The target was DNA polymerase III subunit beta from Pseudomonadota, possibly a single domain of it.

Target sequence: MHQLVTNKQKEIAAICRKHKVERLEVFGSAARGTDFNSLTSDIDFLVEYQTPLLPGLFERRVQLQDDLQTVLKRKVDLIRKGTIRNPYLKQSIEEDREVVFED

Starting antibody Fv, numbered sequentially along each chain: VH: QVQLVQSGAEVKKPGASVKVSCKASGYTFTNYVIHWVRQAPGQRLEWMGWINIDSGTTRYSQKFQDRVTITRDTSTTTAYMELSSLRSEDTAVYYCALNDLRNPDISLRIWGQGTMVTVSS VL: DIVMTQSPDSLAVSLGERATINCKSSQSLYDSDSDINLLAWYQQKPGQPPNLLIYWASTRASGVPDRFSGSGSGTDFTLTISSLQAEDVAVYYCHQMTPSSTTFGGGTKVEIK

This is the structural model for those sequences.
């Protein structure tokens, strides 16, 4: 896991609790750490919200994304667990994923 | 839109190797998989393998796994397919095709123009 | 590897008539996580790469005429051309896409009778 994420774990945890996130995982180059470009790479997260699932998922995603981008100072992409249809993406995430926060 | 541009036609002798390139132009992200598919004259399409451009993960068809190597260069968004120990039956058009991992559609919509590889003595 | 078996190998159909192509996989292509079938149909004309017609077994790709339809689930799939046109003369392939392997059917050549 790249140090840009690990250096902000406390802040990320506070954001995850604010947005009722059950589990947040990083994947891709930020998870691998070896091929992450600190100037150009986005940070990709897989998010699982606490149950019961509250309405307003689009707004919650936007607000969670904004908070994470503010702390990490770069573009963040969020994918909600269970919405992935591309099996190649599922496999790629499974190979790289690392837990950043778990409630 | 994204285009796949392949290297030019090649003529090889039996026992040689060939390396075909496939560059994704007009696409700035590495979140895709490149498939390699060949077609001998008058024959069916044959899948050879794929590479995830971001991670470098590969999968190979059982038929080709002993002779094919698929690689990539993330700085140039280019995939490579190298087929070794060439035989006359390897004479075919070699295609690359793209699946965008961010697209829920898992089909191969974007294909390279094809690279003719001729193996003759 | 998953074996994909197409039938028939060739098919001659009169203009305006129905053409039916069958595809069978050695394993189920149903993905329960996403509730889709991982099967696509392609049209290929001489000297060209394949062109996508149908994905998820039954979803028509953008720009593909309504006369093309796909059906089936699990291991048995069908491509139907409801009213054959002159420009539909081509070879048609079914194609399964799973990360472990990706395979094509043997192709079906469609001609005007």

All structures and binding effects described here were computed, and none were measured.

Trial 1 made heavy-chain D54E and light-chain D33Q/S34D/P99R. Heavy-chain D54 and light-chain D33 had formed salt bridges with target R32 and K90, respectively. Light-chain S34 had rested against target R85, and P99 against target P87, Y88 and Q91. Predicted binding was much weaker than for the starting design, which remained the reference. No reliable complex emerged, so the cause was unclear, though a long, charged arginine may have fitted poorly in the compact proline's place.

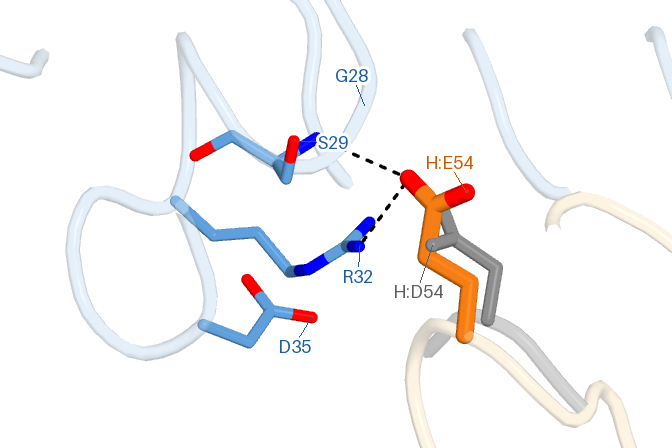
Heavy-chain D54E near target R32 and D35, with the old side chain gray, the new one orange and target residues blue. In every panel, a dashed line is a polar contact in that particular model; some don't hold up in repeat predictions, and the text doesn't count them.

Trial 2 paired heavy-chain I106L with light-chain D33G. The isoleucine had contacted target N86 and P87, and the aspartate had paired with target K90. The calculation disfavored the pair and left the binding geometry uncertain. Glycine cannot form a salt bridge, but leucine's different branching may also have mattered.

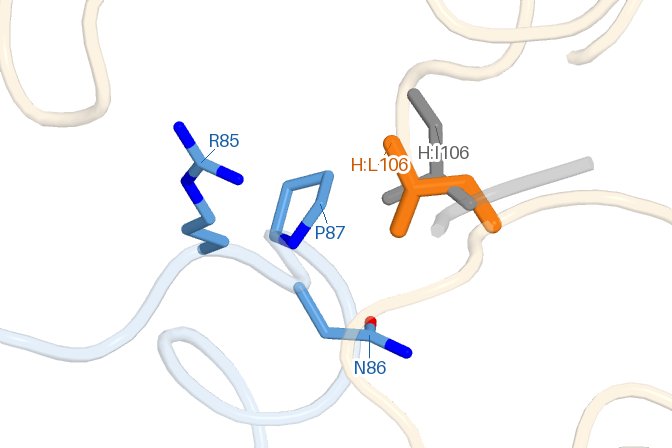
Heavy-chain I106L beside target R85, N86 and P87.

Trial 3 combined heavy-chain S55T/L101W with light-chain W56Q/T98K. The leucine had lain against target Y88 and L89 and the tryptophan against target R85, while the serine and threonine had only grazed target R32 and Y88. The set was predicted to be strongly deleterious, and the antibody could not be placed reliably. Crowding at heavy-chain 101 and loss of the light-chain aromatic surface were both plausible causes.

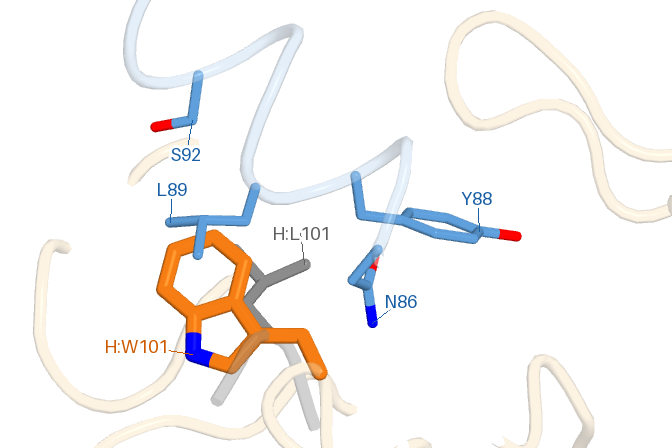
Heavy-chain L101W among target N86, Y88, L89 and S92.

Trial 4 made heavy-chain R59H and light-chain M97E. The CDR-H2 arginine had formed a salt bridge with target E95, and the CDR-L3 methionine had touched target Y88. The modelled interaction got much stronger, and this became the reference. Histidine hydrogen-bonded to target E95 and leaned on Q91, while glutamate kept the contact with target Y88 and added a hydrogen bond. Combining close fit with polar bonding may have outweighed the hydrogen bonds lost from heavy-chain T57 and light-chain T102, though neither substitution was tested alone.

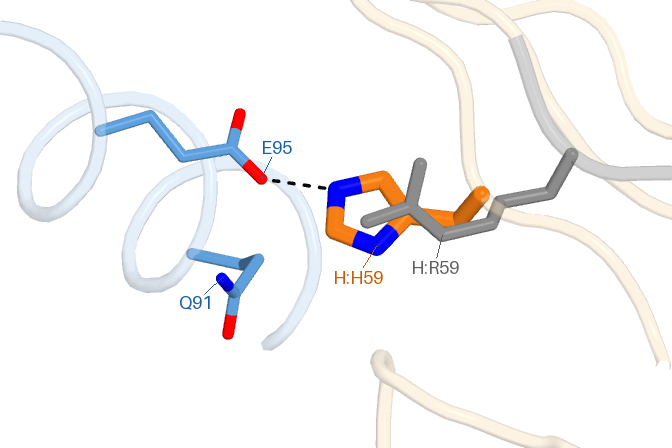
Heavy-chain R59H with target Q91 and E95.

Trial 5 introduced heavy-chain D54E/N103F/S107E and light-chain T102N. On the heavy chain, D54 now only brushed target R32 and D35, N103 brushed target N86, and S107 had no lasting contact. The light-chain threonine had rested against target Y88. The combination was computed to be favorable and was carried forward. Heavy-chain E54 formed a salt bridge with target R32, probably helped by its longer reach, and light-chain N102 hydrogen-bonded to target Y88. Heavy-chain F103 and E107 made little contact, but their neighbors P104 and I106 gained contacts with target I84 and N86, suggesting that CDR-H3 had shifted.

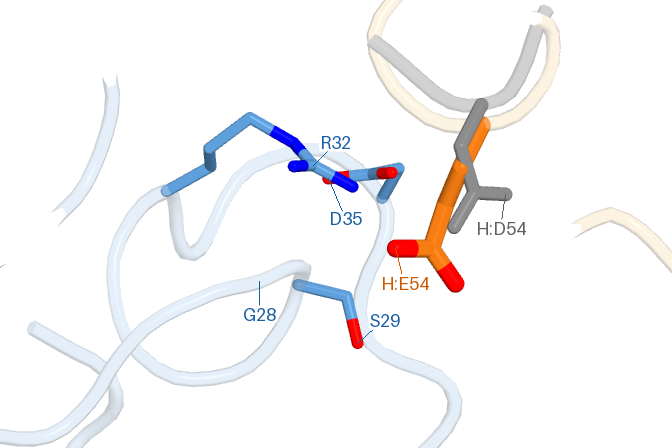
Heavy-chain D54E with target G28, S29, R32 and D35.

Trial 6 tested light-chain D31Y/E97L. The aspartate had paired with target K90, and the glutamate had hydrogen-bonded to target Y88. Predicted binding was far weaker. Tyrosine found no stable partner, leucine retained only a backbone hydrogen bond to target Y88, and heavy-chain N52 and H59 lost contacts too. Removing the salt bridge and the side-chain hydrogen bond together may have unsettled the wider interface.

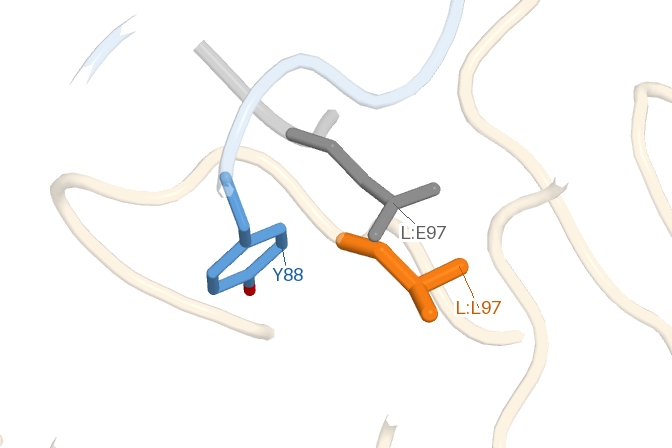
Light-chain E97L next to target Y88.

Trial 7 made heavy-chain W50I/N99H/L101I and light-chain N102F. All the original residues had touched target Y88, and the heavy-chain ones had also reached target Q91, N86 and L89, respectively. The calculation strongly disfavored the variant. It gave no dependable structure, but reshaping so much of the tyrosine's surroundings probably spoiled the fit.

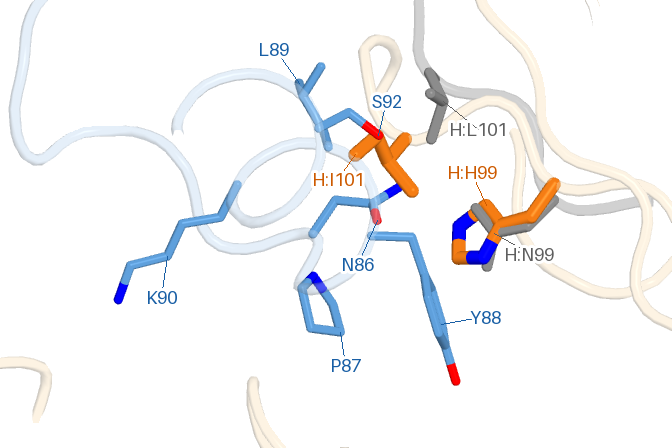
Heavy-chain N99H/L101I, laid onto the earlier design's pose, near target N86, Y88 and L89.

Trial 8 tested heavy-chain F29D/R102K, in CDR-H1 and CDR-H3, where neither residue had held a lasting target contact. The pair was predicted to be neutral and was not kept. The new side chains did not engage the target either, which likely explained the tolerance.

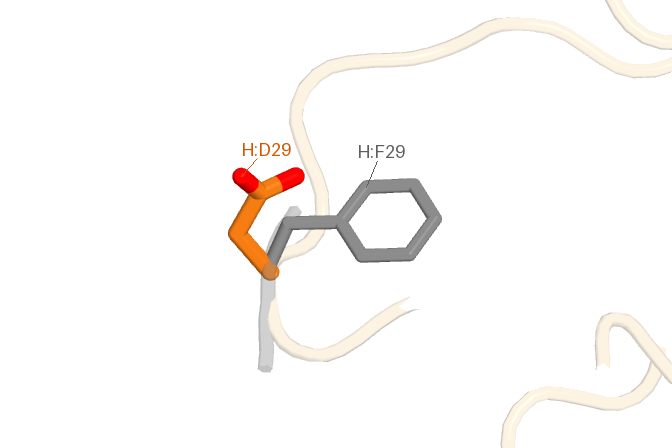
Heavy-chain F29D, with no target residue near enough to draw.

Trial 9 joined heavy-chain L101I to light-chain I36D. The leucine had contacted target Y88 and L89, and the CDR-L1 isoleucine had lain along target R85. The modelled interaction got much weaker. This happened although aspartate formed a salt bridge with target R85 and the new isoleucine touched target N86, Y88 and L89. Heavy-chain D100 and P104 lost backbone hydrogen bonds to the target, so a disturbed CDR-H3 may have cost more than the charge pair returned.

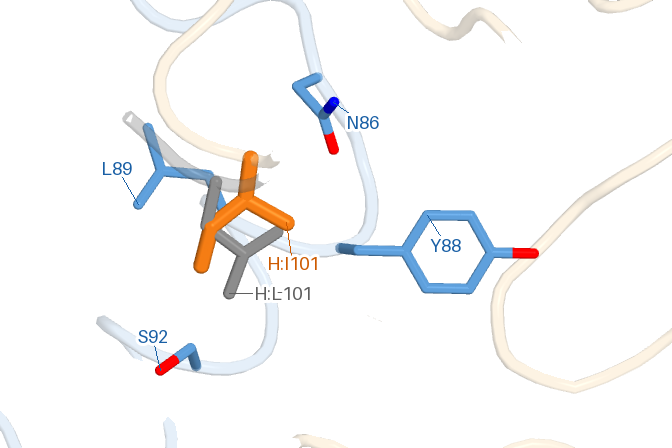
Heavy-chain L101I among target N86, Y88, L89 and S92.

Trial 10 made heavy-chain R109V and light-chain T98S. The arginine had only skimmed target Y88, and the threonine had no persistent contact. The pair was predicted to be beneficial and became the reference. Neither new residue held on to the target. Heavy-chain V33 regained contact with target Y88, while heavy-chain D100 lost a backbone hydrogen bond to target N86, so the contacts did not clearly explain the gain.

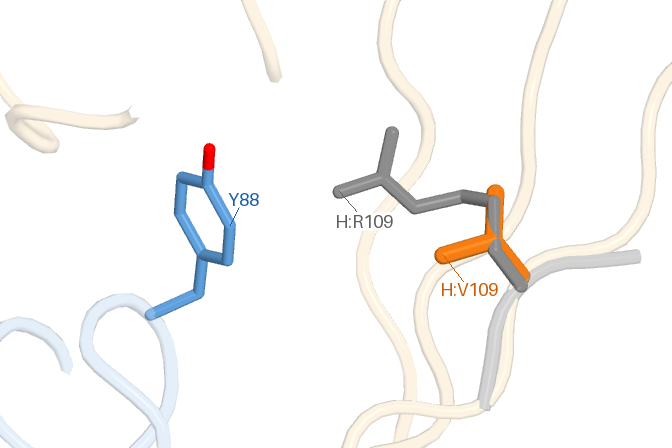
Heavy-chain R109V with target Y88.

Trial 11 combined heavy-chain T57R/D105K with light-chain P99N/N102T. Heavy-chain T57 had grazed target E95, and D105 had formed a salt bridge with target R85. Light-chain P99 had fitted against target P87, Y88 and Q91, and N102 had hydrogen-bonded to target Y88. Predicted binding was weaker. Arginine gained bonds to target E95 and D96, but lysine and the new asparagine made no stable contact, and the new threonine touched target Y88 without a hydrogen bond. Those losses, including a charge reversal beside target R85, probably outweighed the gains.

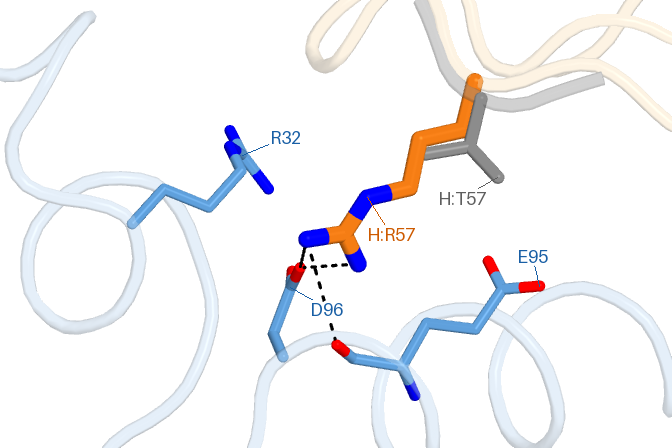
Heavy-chain T57R near target R32, E95 and D96.

Trial 12 restored two starting residues through heavy-chain H59R and light-chain E97M. Histidine had engaged target Q91 and E95, while glutamate by now only brushed target P87 and Y88. The reversal was computed to be unfavorable. Arginine did not recover its salt bridge, methionine made a backbone hydrogen bond to target Y88, and heavy-chain N99 lost its bond to target N86. This supported the pair from trial 4, again without separating its members.

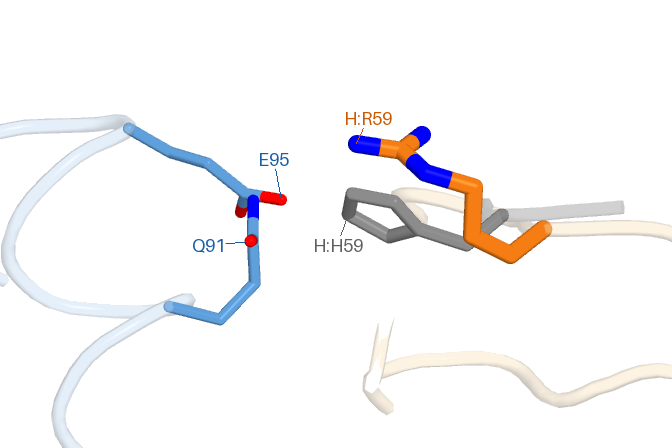
Heavy-chain H59R with target Q91 and E95.

Trial 13 tested heavy-chain L101F and light-chain L38Y. The first leucine had touched target Y88 and L89, and the second target P87. The modelled interaction got weaker. Phenylalanine contacted target N86 and L89 but not Y88. Tyrosine added a hydrogen bond to the backbone of target R85, while light-chain W56 lost contact with target N86 and P87. The larger rings may have displaced existing packing.

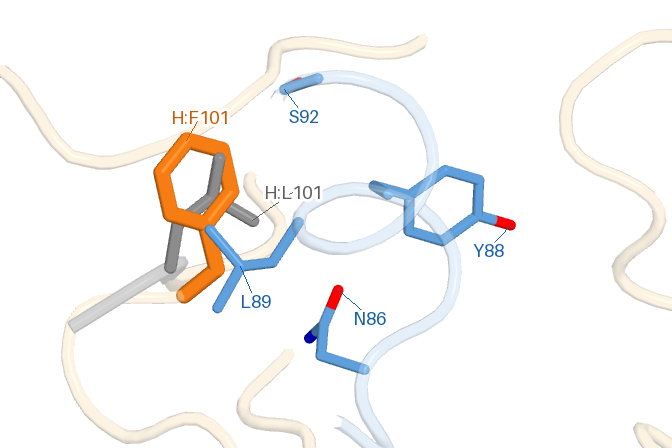
Heavy-chain L101F among target N86, Y88, L89 and S92.

Trial 14 made heavy-chain E54R and light-chain P99F, replacing the partner of target R32 and the proline against target P87, Y88 and Q91. The pair was strongly disfavored by the calculation, with no trustworthy bound arrangement. Repulsion between arginines and a poor fit for the phenyl ring were both possible.

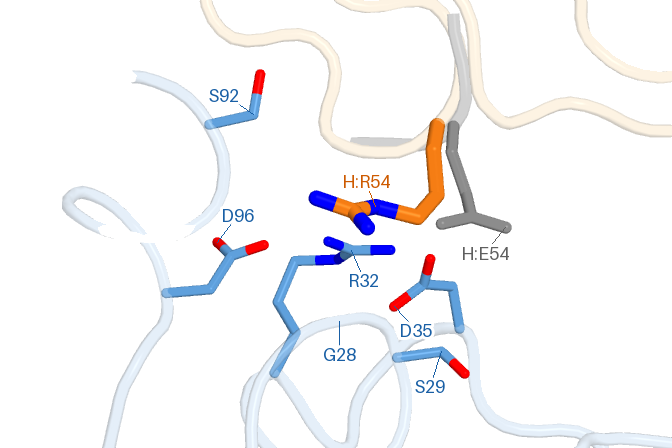
Heavy-chain E54R, laid onto the earlier design's pose, near target R32, D35 and D96.

Trial 15 paired heavy-chain E107D with light-chain P99T. The glutamate had lightly touched target N86, P87 and Y88, and the proline had sat against target P87, Y88 and Q91. Predicted binding was much weaker. Neither replacement kept a steady contact, and light-chain W56 lost target P87. Losing the proline's packing seemed the likelier cause, although the shorter acid could have contributed.

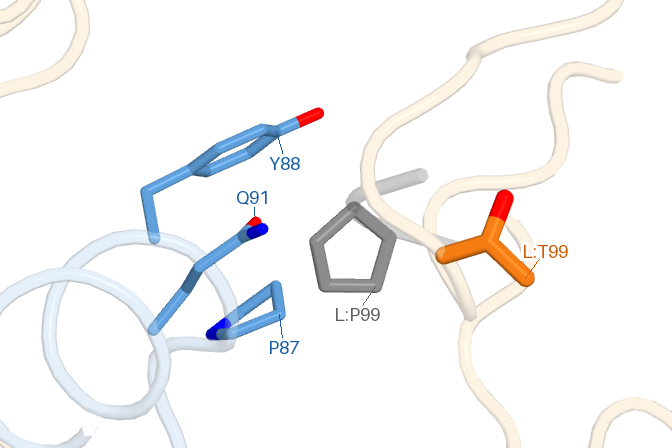
Light-chain P99T beside target P87, Y88 and Q91.

Trial 16 introduced heavy-chain N52I/L101Y and light-chain E97V/P99N. The asparagine had hydrogen-bonded to target S92, the leucine and proline had both lain against target Y88 and its neighbors, and the glutamate had made only marginal contact. The set was computed to be highly unfavorable. The complex was too uncertain to interpret, though isoleucine could not have supplied a side-chain hydrogen bond.

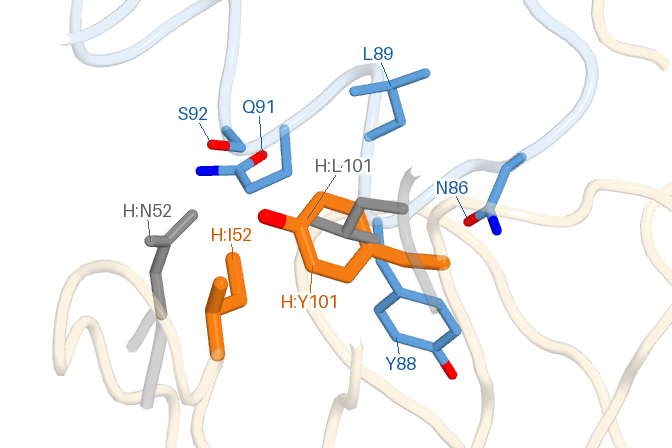
Heavy-chain N52I/L101Y near target Y88, L89 and S92.

Trial 17 made heavy-chain V33E/S55G/I106V and light-chain L38P. In that order, the old residues had contacted target Y88, R32, N86 (through a backbone hydrogen bond) and P87. The substitutions were predicted to be strongly deleterious, and no convincing binding mode was found. Burying a charge beside target Y88 or straining CDR-L1 with proline might have been responsible.

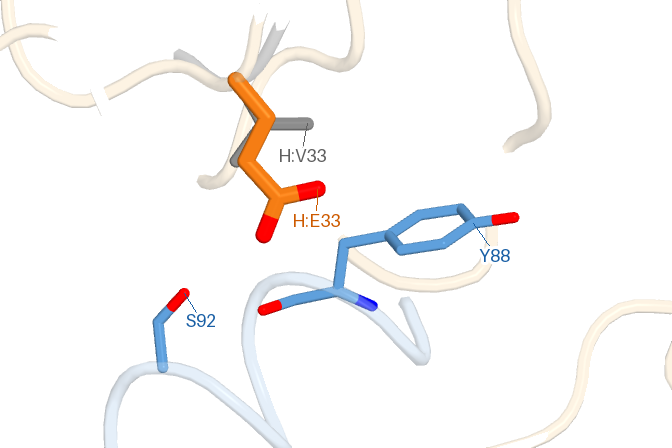
Heavy-chain V33E, laid onto the earlier design's pose, near target Y88 and S92.

The best design overall came from trial 10 and carried heavy-chain D54E/R59H/N103F/S107E/R109V and light-chain M97E/T98S/T102N. Its interface was modelled with confidence, and its predicted binding was much stronger than at the start.

Final sequence: VH: QVQLVQSGAEVKKPGASVKVSCKASGYTFTNYVIHWVRQAPGQRLEWMGWINIESGTTHYSQKFQDRVTITRDTSTTTAYMELSSLRSEDTAVYYCALNDLRFPDIELVIWGQGTMVTVSS VL: DIVMTQSPDSLAVSLGERATINCKSSQSLYDSDSDINLLAWYQQKPGQPPNLLIYWASTRASGVPDRFSGSGSGTDFTLTISSLQAEDVAVYYCHQESPSSNTFGGGTKVEIK

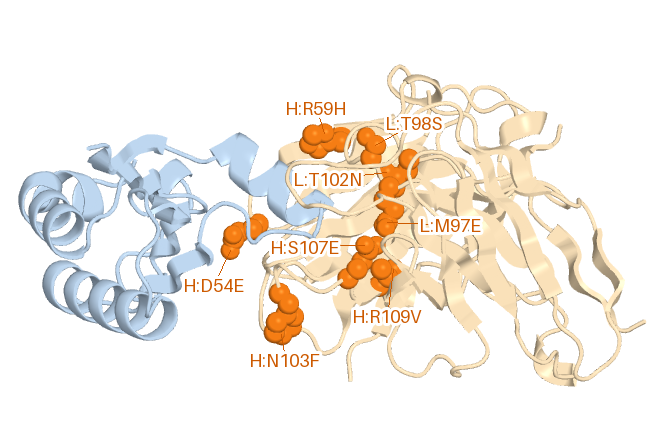
The final complex, with the target pale blue, the binder pale orange and side chains that differ from the start as orange spheres.

The predictions favored a close enclosure of target Y88, with packing from heavy-chain V33, H35, W50, N99 and L101 and light-chain P99, plus a hydrogen bond from light-chain N102. Along target I84 to P87, they favored CDR-H3 backbone hydrogen bonds and the hydrophobic side chains of light-chain I36, L38 and W56. Acids suited the surrounding positive charges: heavy-chain E54 for target R32, heavy-chain D105 for target R85, and light-chain D31 and D33 for target K90. Heavy-chain H59, facing target Q91 and E95, was preferred together with light-chain E97.

The calculation disfavored every variant that replaced heavy-chain L101 or light-chain P99, or removed one of those salt-bridging charges, although each such variant carried other substitutions too. It also gave no net reward for new salt bridges that came with lost packing and hydrogen bonds elsewhere.